Minibinder variants against the DNA repair protein RadC from Sphaerochaeta

Target sequence: MRSEVMKKYENLKKQQLIDILVSMAVSETPSIGTPSEVYSRLIKCIPLEDFFFNEHFFSITLNGAHQVVDVHAITKGLVNRTLVHPREVFRPVILDNATAIVIAHNHPSGNLEPSMEDKDITMRLRQAGDILGIKVLDHLIFSPNGYHSMLENEEF

Starting binder sequence: GKAAVLRVLLRVYALLERVDRAASRVRNPRLRREYLAVVRRNDRRLGRVLRRLEAATDGDPAELHNQRYILNAIARGLRVKLREIARQ

Folding the sequences together gives this model.
Amino acid sequence: MRSEVMKKYENLKKQQLIDILVSMAVSETPSIGTPSEVYSRLIKCIPLEDFFFNEHFFSITLNGAHQVVDVHAITKGLVNRTLVHPREVFRPVILDNATAIVIAHNHPSGNLEPSMEDKDITMRLRQAGDILGIKVLDHLIFSPNGYHSMLENEEF
Amino acid sequence: GKAAVLRVLLRVYALLERVDRAASRVRNPRLRREYLAVVRRNDRRLGRVLRRLEAATDGDPAELHNQRYILNAIARGLRVKLREIARQ
Repeated sequence: MRSEVMKKYENLKKQQLIDILVSMAVSETPSIGTPSEVYSRLIKCIPLEDFFFNEHFFSITLNGAHQVVDVHAITKGLVNRTLVHPREVFRPVILDNATAIVIAHNHPSGNLEPSMEDKDITMRLRQAGDILGIKVLDHLIFSPNGYHSMLENEEF
Repeated sequence: GKAAVLRVLLRVYALLERVDRAASRVRNPRLRREYLAVVRRNDRRLGRVLRRLEAATDGDPAELHNQRYILNAIARGLRVKLREIARQ
């Protein structure tokens, strides 16, 4: 397989890579959030009763150390680009002085597959975030039984 | 810092190589092509991470943390694919 990463790996012998790692200061910075950790925070934000009635759309704001600053409930109701507008998503994010967000919403059905509308909204929010200097890292679709990360599934 | 994230990158790259080897052994040609396409897409994603890490400094913790999150997500996706391939 010929690829950019394969070229870098082939051009860097294991010893060179080990030497690079040894020569760098080892950071004790808190671990960066994972999709699983974000999901754990989200599932606590919706009363079980509300989960089955409506789609709830959230932004999870992160500071420069990827500590969760806040979880913002953006909309309650059908997730579509009219209700989930960039101005509404990014208003609280800007006020938080966030540098990155994860966006998320639940499917009351429990089906974790992204819809076409979910993908469309994701693209629009990523583009807006790029202009604003706020990285949209991922979009999670979640239920009480688990989550689907679009980043994990190569949809980012 | 940067060293820690580079260590994660190397581990994810090793995981990608395991998926590549497993995908190459899949007998069904359509499934094999699909799995190898996953490998190629993730190889490009890891290339972007490497470029970002090469440009980053320890003075930009947000960028390093962004790349760490991306690497963790890629790793999880690859582990799922490896289990799928093992069932073939």

All structures and outcomes below were predicted computationally, and none has been tested by experiment.

(1) The first mutant carried Ala73→Phe in binder helix 3, where the alanine lay against target Pro35, Leu151 and Glu152. Taken on its own, this replacement appeared to disfavor binding strongly in the prediction. No reliable bound arrangement emerged, and the starting design remained the parent. A phenyl ring was probably too large for a space that had accommodated a methyl group.

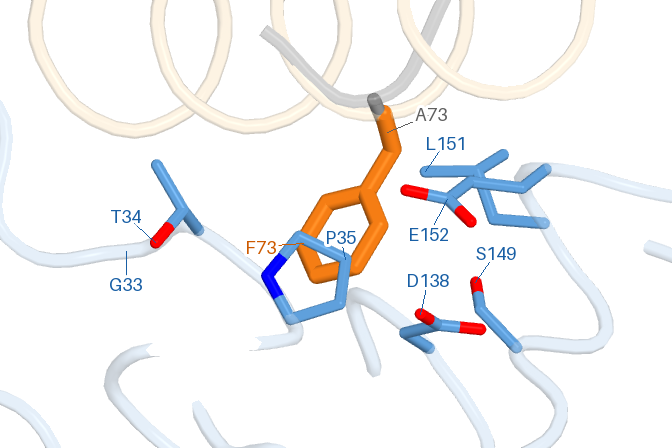
Binder Ala73→Phe near target Pro35, Leu151 and Glu152, with the old side chain in gray, the new one in orange and target residues in blue. Each close-up shows one of several predicted models, with close polar atoms joined by dashes; a bond that most other predictions lack is treated as absent in the text.

(2) Ala73→Ser placed a small polar side chain at the same site, facing target Pro35, Leu151 and Glu152. For this mutant, the interface was predicted to bind far worse, and the parent was kept. The binder again could not be placed with confidence. Because serine is only slightly larger than alanine, bulk seemed an incomplete explanation; burying a hydroxyl against proline and leucine may also have been costly.

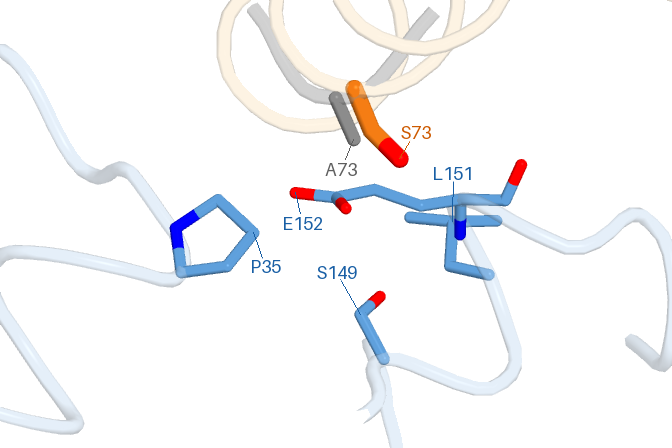
Binder Ala73→Ser with target Pro35, Ser149, Leu151 and Glu152.

(3) Asp43→Val and Leu50→Glu in helix 2 were combined with Tyr69→Met in helix 3. Asp43 had hydrogen-bonded to target Ser3, and Leu50 had touched target Lys8. Tyr69 had hydrogen-bonded to target Asp138 while contacting Gly33, Thr34, Pro35, Val102, Leu137 and Leu151. With these replacements introduced, predicted affinity fell steeply, and none was retained. The complex had no dependable geometry. Loss of the tyrosine's ring and hydroxyl was a plausible cause, although the three changes were not separated.

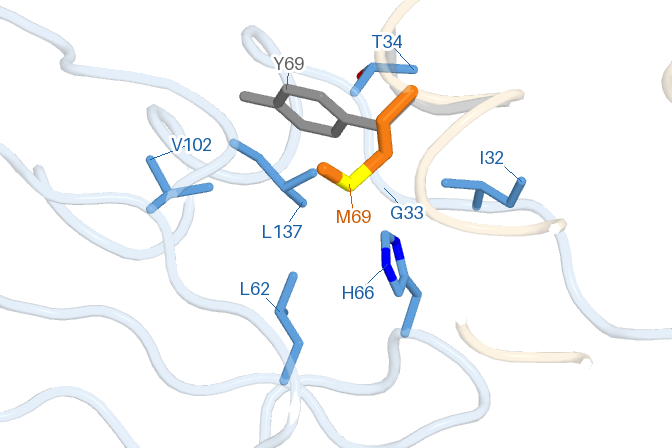
Binder Tyr69→Met, laid onto the parent's pose, near target Gly33, Thr34, Val102 and Leu137.

(4) Arg40→Asn altered a helix 2 residue that only grazed target Met1. The modeled complex suggested that it did not appreciably change binding, and the parent stood. Asn40 made no persistent contact and the binder shifted, losing the hydrogen bonds from its Asp43 to target Ser3 and from its Asn66 to target His66, as well as the contact of its His65 with target Ala65. These interactions were apparently dispensable in the shifted arrangement.

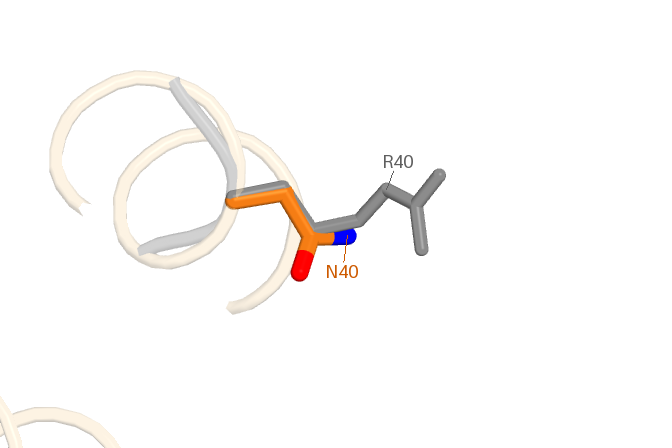
Binder Arg40→Asn, with the parent laid onto the mutant's pose and no target residue near enough to be drawn.

(5) Asn66→Asp and Ala73→Val were made together in helix 3. Asn66 had hydrogen-bonded to target His66 and rested on Lys135 and Leu137, while Ala73 had faced target Pro35, Leu151 and Glu152. In silico, affinity declined sharply relative to the parent, and the pair was discarded. No convincing pose was found. Crowding by the branched valine would fit the earlier intolerance at position 73, but a new charge beside target Leu137 could also have contributed.

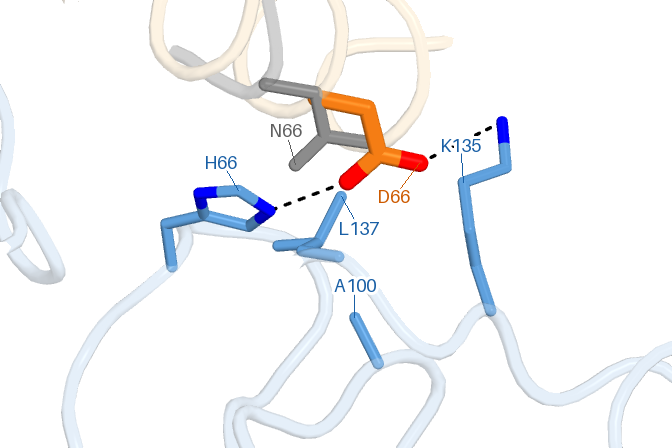
Binder Asn66→Asp with target His66, Ala100, Lys135 and Leu137.

(6) Gly1→Pro changed the binder's first residue, which had no lasting target contact. It was paired with His65→Ala in helix 3, where the histidine had hydrogen-bonded to the backbone of target Gly64 and touched target Ala65 and His66. Together, the replacements appeared to favor modeled binding strongly, and this mutant became the parent. Binder Ala65 touched only target His66, Pro1 made no steady contact, and binder Arg45 gained packing against target Leu151. The smaller residue may have let the helices settle differently, but the contacts did not clearly explain so large a gain, and neither replacement was tested alone.

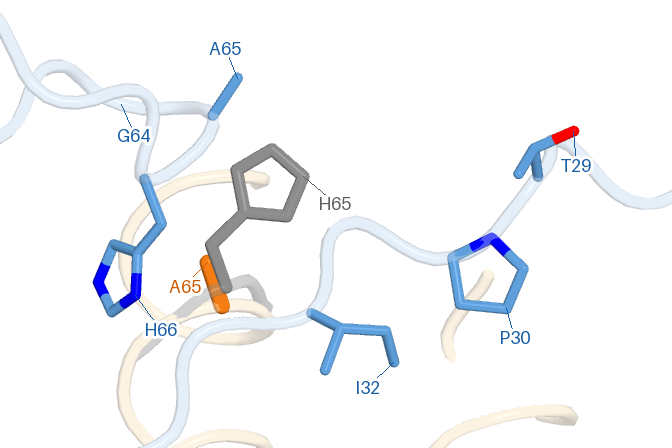
Binder His65→Ala with target Ile32, Gly64, Ala65 and His66.

(7) Ala3→Val and Tyr13→Trp in helix 1 accompanied Asn72→Glu in helix 3. Neither helix 1 residue engaged the target consistently in the current parent, whereas Asn72 lay against target Thr34. For this mutant, the interface was computed to bind much worse, and it was set aside. Its placement on the target was uncertain. A carboxylate may have suited the Thr34 loop poorly, or the larger helix 1 residues may have disturbed the binder's fold.

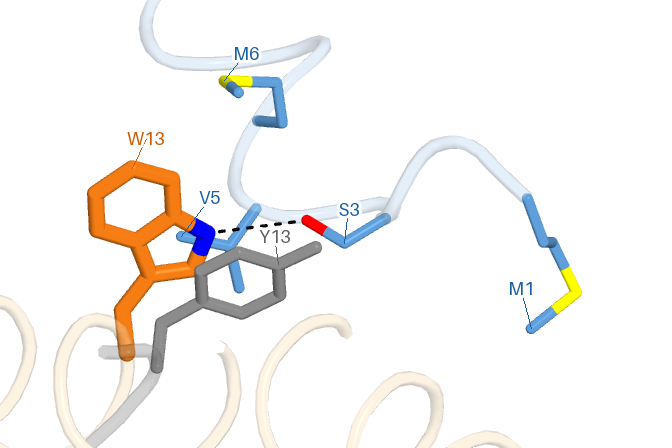
Binder Tyr13→Trp with target Met1, Ser3, Val5 and Met6.

(8) Ala62→Ser added a hydroxyl to a helix 3 residue that rested on target Gly64. With it introduced, predicted affinity held about steady, and the parent was unchanged. Serine kept the Gly64 contact and added no other, suggesting that this site had room for a small polar group.

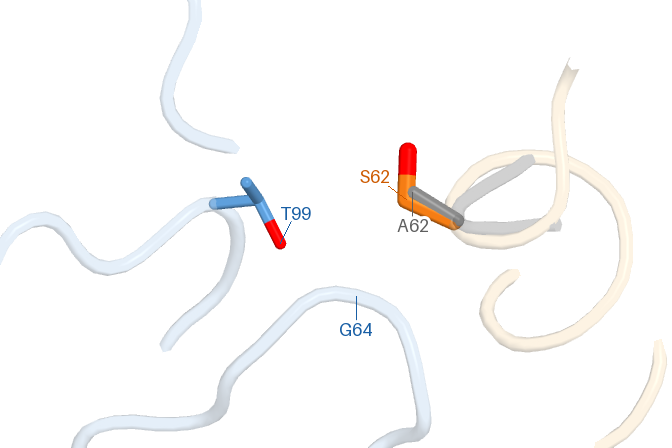
Binder Ala62→Ser with target Gly64 and Thr99.

(9) Gly77→Asn added a side chain in helix 3, where the glycine had only brushed target Glu152. The modeled complex suggested essentially no change in binding, and the replacement was not adopted. Asn77 contacted target Glu152 and hydrogen-bonded to its backbone and to Glu154. Meanwhile, binder Val38 and Asn42 lost their contacts with target Glu154, including a hydrogen bond from Asn42. The new interactions thus seemed merely to substitute for existing ones.

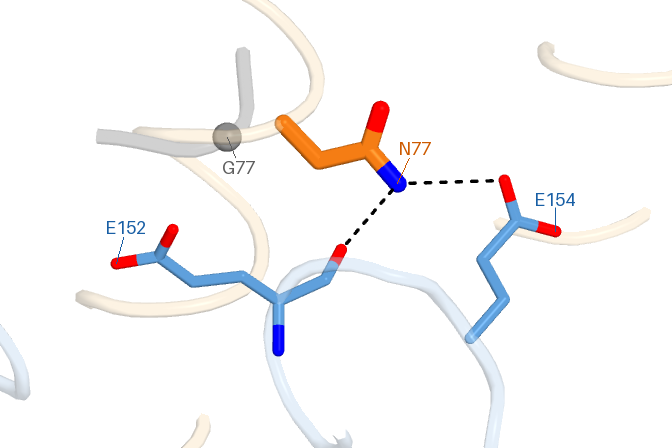
Binder Gly77→Asn with target Glu152 and Glu154.

(10) Ala62→Leu put a larger hydrophobic residue where alanine had touched target Gly64. In silico, affinity dropped far below that of the parent, which was kept. Leucine reached target Thr99 as well as Gly64, but binder Val38 and Asn42 no longer packed on target Glu154, nor Arg45 on Leu151. Since serine had been tolerated, the extra bulk probably levered helix 2 away from its contacts.

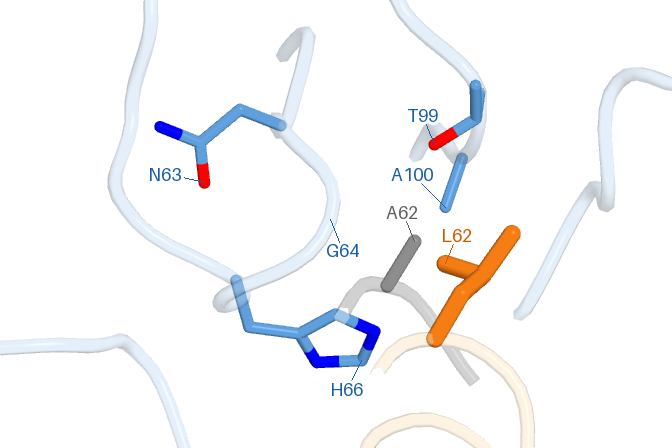
Binder Ala62→Leu with target Asn63, Gly64 and Thr99.

(11) Arg41→Lys in helix 2 was combined with Asn72→Met in helix 3. Arg41 had formed a salt bridge with target Glu154, and Asn72 had touched target Thr34. Taken together, the replacements appeared to disfavor predicted binding heavily and were dropped. Lys41 contacted Glu154 and hydrogen-bonded to its backbone but made no salt bridge. Met72 still touched Thr34, while binder Arg45 lost its packing on target Leu151. Arginine's forked guanidinium may have met the carboxylate better than lysine could, although an effect of the methionine was not excluded.

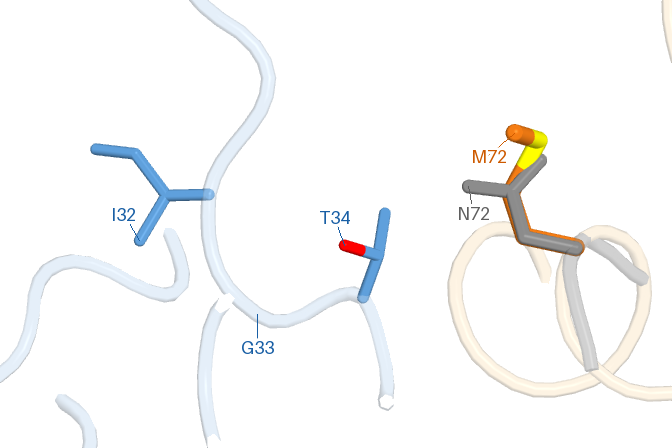
Binder Asn72→Met with target Ile32, Gly33 and Thr34.

(12) Asp43→Ala removed a helix 2 carboxylate that had no stable target contact in this parent. For this mutant, the modeled interface bound worse, and it was not carried forward. The binder moved, bringing Ala43 against target Tyr9 and allowing Arg68 to hydrogen-bond to target Ser31. Binder Val38 and Asn42 lost their hold on target Glu154, a loss that the new contacts apparently did not repay.

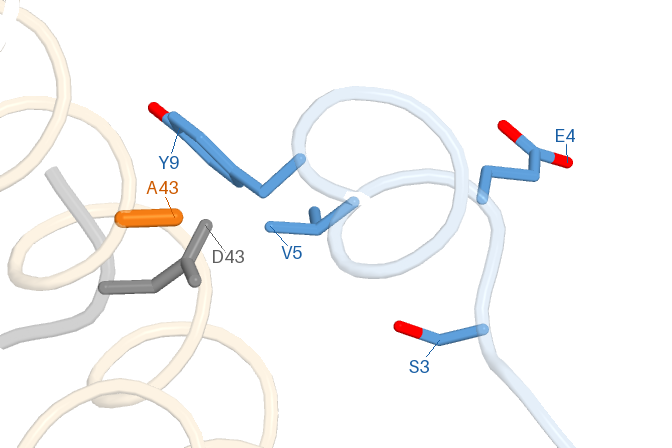
Binder Asp43→Ala with target Ser3, Glu4, Val5 and Tyr9.

(13) Leu46→Glu, Arg51→Lys and Glu54→Asn changed three helix 2 residues, none in regular contact with the target. With them introduced, predicted affinity fell, and the parent was retained. The new residues made no steady contacts either, but the binder shifted, losing the packing of Val38 and Asn42 on target Glu154 and of Arg45 on target Leu151. The effect was presumably indirect, perhaps through altered packing within the binder.

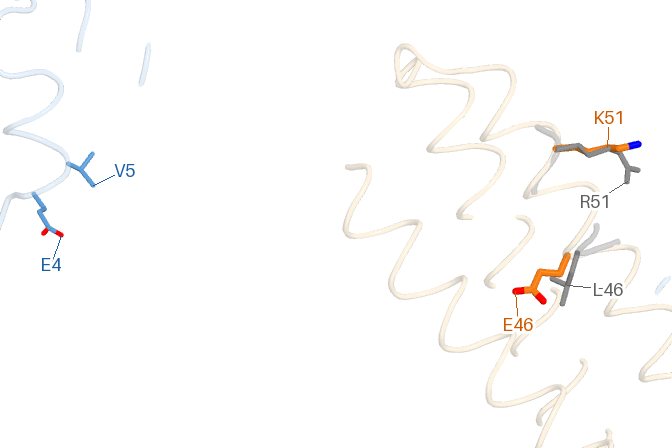
Binder Leu46→Glu and Arg51→Lys with target Glu4 and Val5.

(14) Arg41→Tyr replaced the helix 2 residue that formed a salt bridge with target Glu154. The modeled complex suggested greatly loosened binding, and the mutant was rejected. Tyr41 lay against Glu154 and hydrogen-bonded to the backbone of target Phe156. Binder Asn42 and Arg45 lost packing on Glu154, as did binder Asn66 on target Lys135. As in the lysine-containing mutant, a backbone hydrogen bond seemed a poor substitute for the salt bridge.

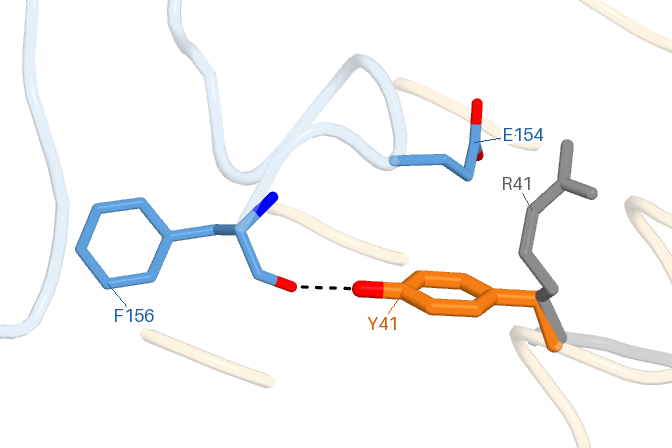
Binder Arg41→Tyr with target Glu154 and Phe156.

(15) Leu50→Arg was combined with Ala62→Ser and Ala65→His, the last restoring the starting residue. Leu50 had no sustained target contact, while binder Ala62 and Ala65 touched target Gly64 and His66, respectively. In silico, affinity improved over the parent, and all three replacements were carried forward. Ser62 hydrogen-bonded to target Thr99 and, backbone to backbone, to Gly64. Binder His65 contacted target Ala65 and His66, and Arg50 made no steady contact. Binder Arg76 lost its hydrogen bond to target Tyr147 and its salt bridge with Glu152. A closer fit to the Gly64 loop may have outweighed these losses, but serine alone had been neutral, and no single replacement could be credited.

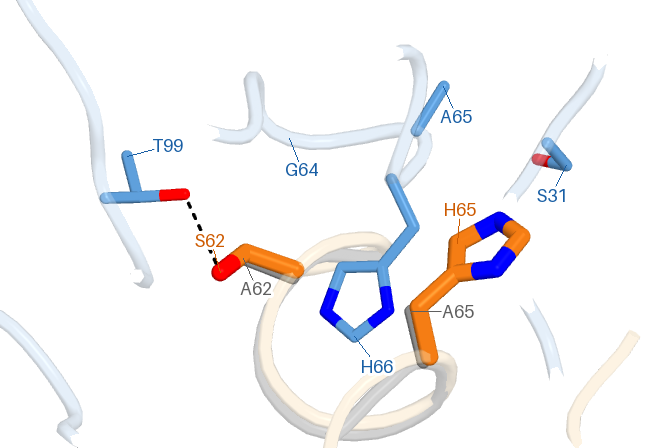
Binder Ala62→Ser and Ala65→His with target Gly64, Ala65, His66 and Thr99.

(16) Leu10→Ala shortened a helix 1 residue with no persistent target contact in the new parent. Taken on its own, it appeared to favor binding in the model, and the mutant became the parent. Ala10 also made no steady contact, and the hydrogen bond from binder Ser62 to target Thr99 disappeared. The contacts did not account for the improvement.

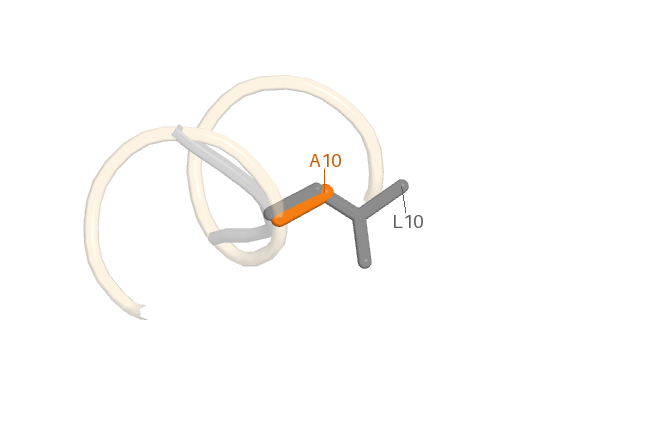
Binder Leu10→Ala, with no target residue close enough to be shown.

(17) Asn66→His and Tyr69→Met were introduced in helix 3. Asn66 had hydrogen-bonded to target His66 and touched Lys135 and Leu137. Tyr69 had contacted target Ile32 through Pro35, Leu137 and Leu151, and hydrogen-bonded to Asp138. For this mutant, the interface was predicted to bind far worse, and the parent was kept. As with the earlier Met69 mutant, no trustworthy pose was obtained. Methionine probably could not reproduce tyrosine's broad packing and polar anchor, although it was never tested alone.

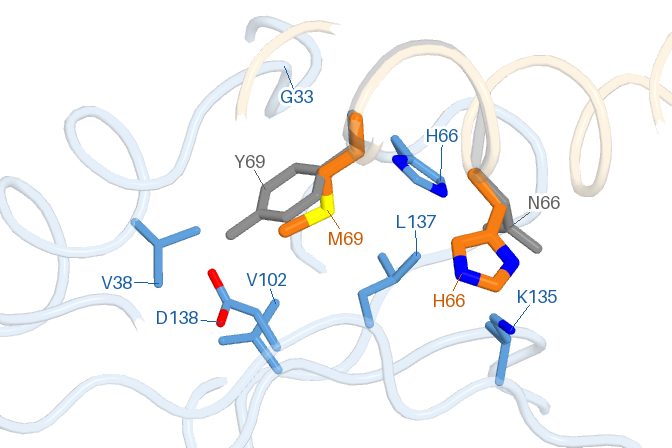
Binder Asn66→His and Tyr69→Met, laid onto the parent's pose, near target His66, Lys135, Leu137 and Asp138.

(18) Arg68→His and Arg76→Asp removed two positive charges from helix 3. Arg68 had skimmed target Ser31, Ile32 and Gly33, and Arg76 had rested on target Glu152. With both introduced, computed affinity fell, and neither was kept. His68 only grazed Gly33, and binder Ser62 regained its hydrogen bond to target Thr99. Asp76 still touched Glu152, placing two negative charges together; their repulsion was a likely, though not isolated, cause.

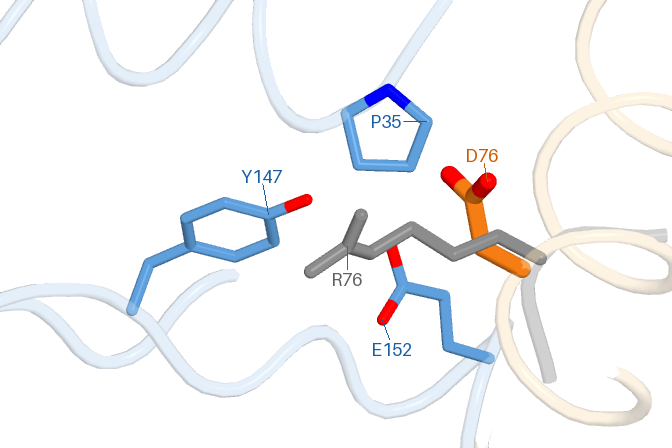
Binder Arg76→Asp with target Pro35, Tyr147 and Glu152.

The best design overall was mutant 16, which differed from the start by Gly1→Pro, Leu10→Ala, Leu50→Arg and Ala62→Ser. Its interface was modeled with confidence, and it was predicted to bind far better than the starting design.

Final binder sequence: PKAAVLRVLARVYALLERVDRAASRVRNPRLRREYLAVVRRNDRRLGRVRRRLEAATDGDPSELHNQRYILNAIARGLRVKLREIARQ

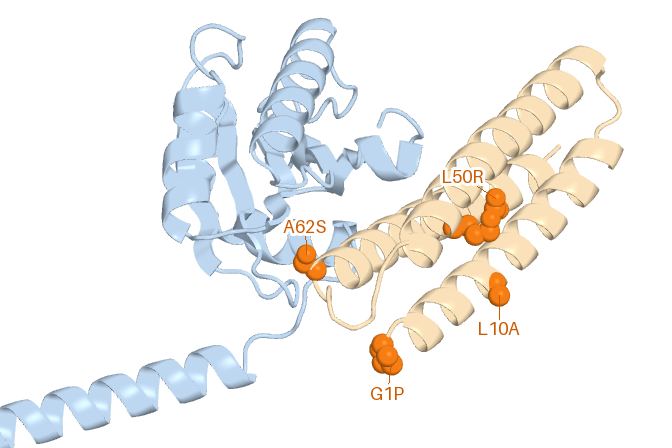
The final complex, with the target in pale blue, the binder in pale orange and side chains that differ from the start as orange spheres.

Overall, the predictions favored an interface carried by binder helix 3. At its center, Tyr69 covered target Ile32 through Pro35, Leu137 and Leu151 and hydrogen-bonded to Asp138, with binder Ile70 also packing on Leu151. Position 73 called for alanine, since both a large aromatic residue and a small polar one were strongly disfavored. Position 62 needed a small residue beside target Gly64, accepting alanine or serine but not leucine, while both alanine and histidine appeared at position 65 in improved mutants. The neutral amides of binder Asn66 and Asn72 hydrogen-bonded to target His66 and the Gly33 backbone, respectively, although they were replaced only alongside other residues.

On helix 2, the predictions favored arginine at position 41 for its salt bridge with target Glu154, supported by binder Asn42 and by Arg45, which also hydrogen-bonded to the backbone of target Leu151. They argued against added bulk at binder positions 62 and 73, loss of the tyrosine at 69, a probable charge clash from an acid at 76, and changes that pulled helix 2 off target Glu154 and Leu151 without compensation.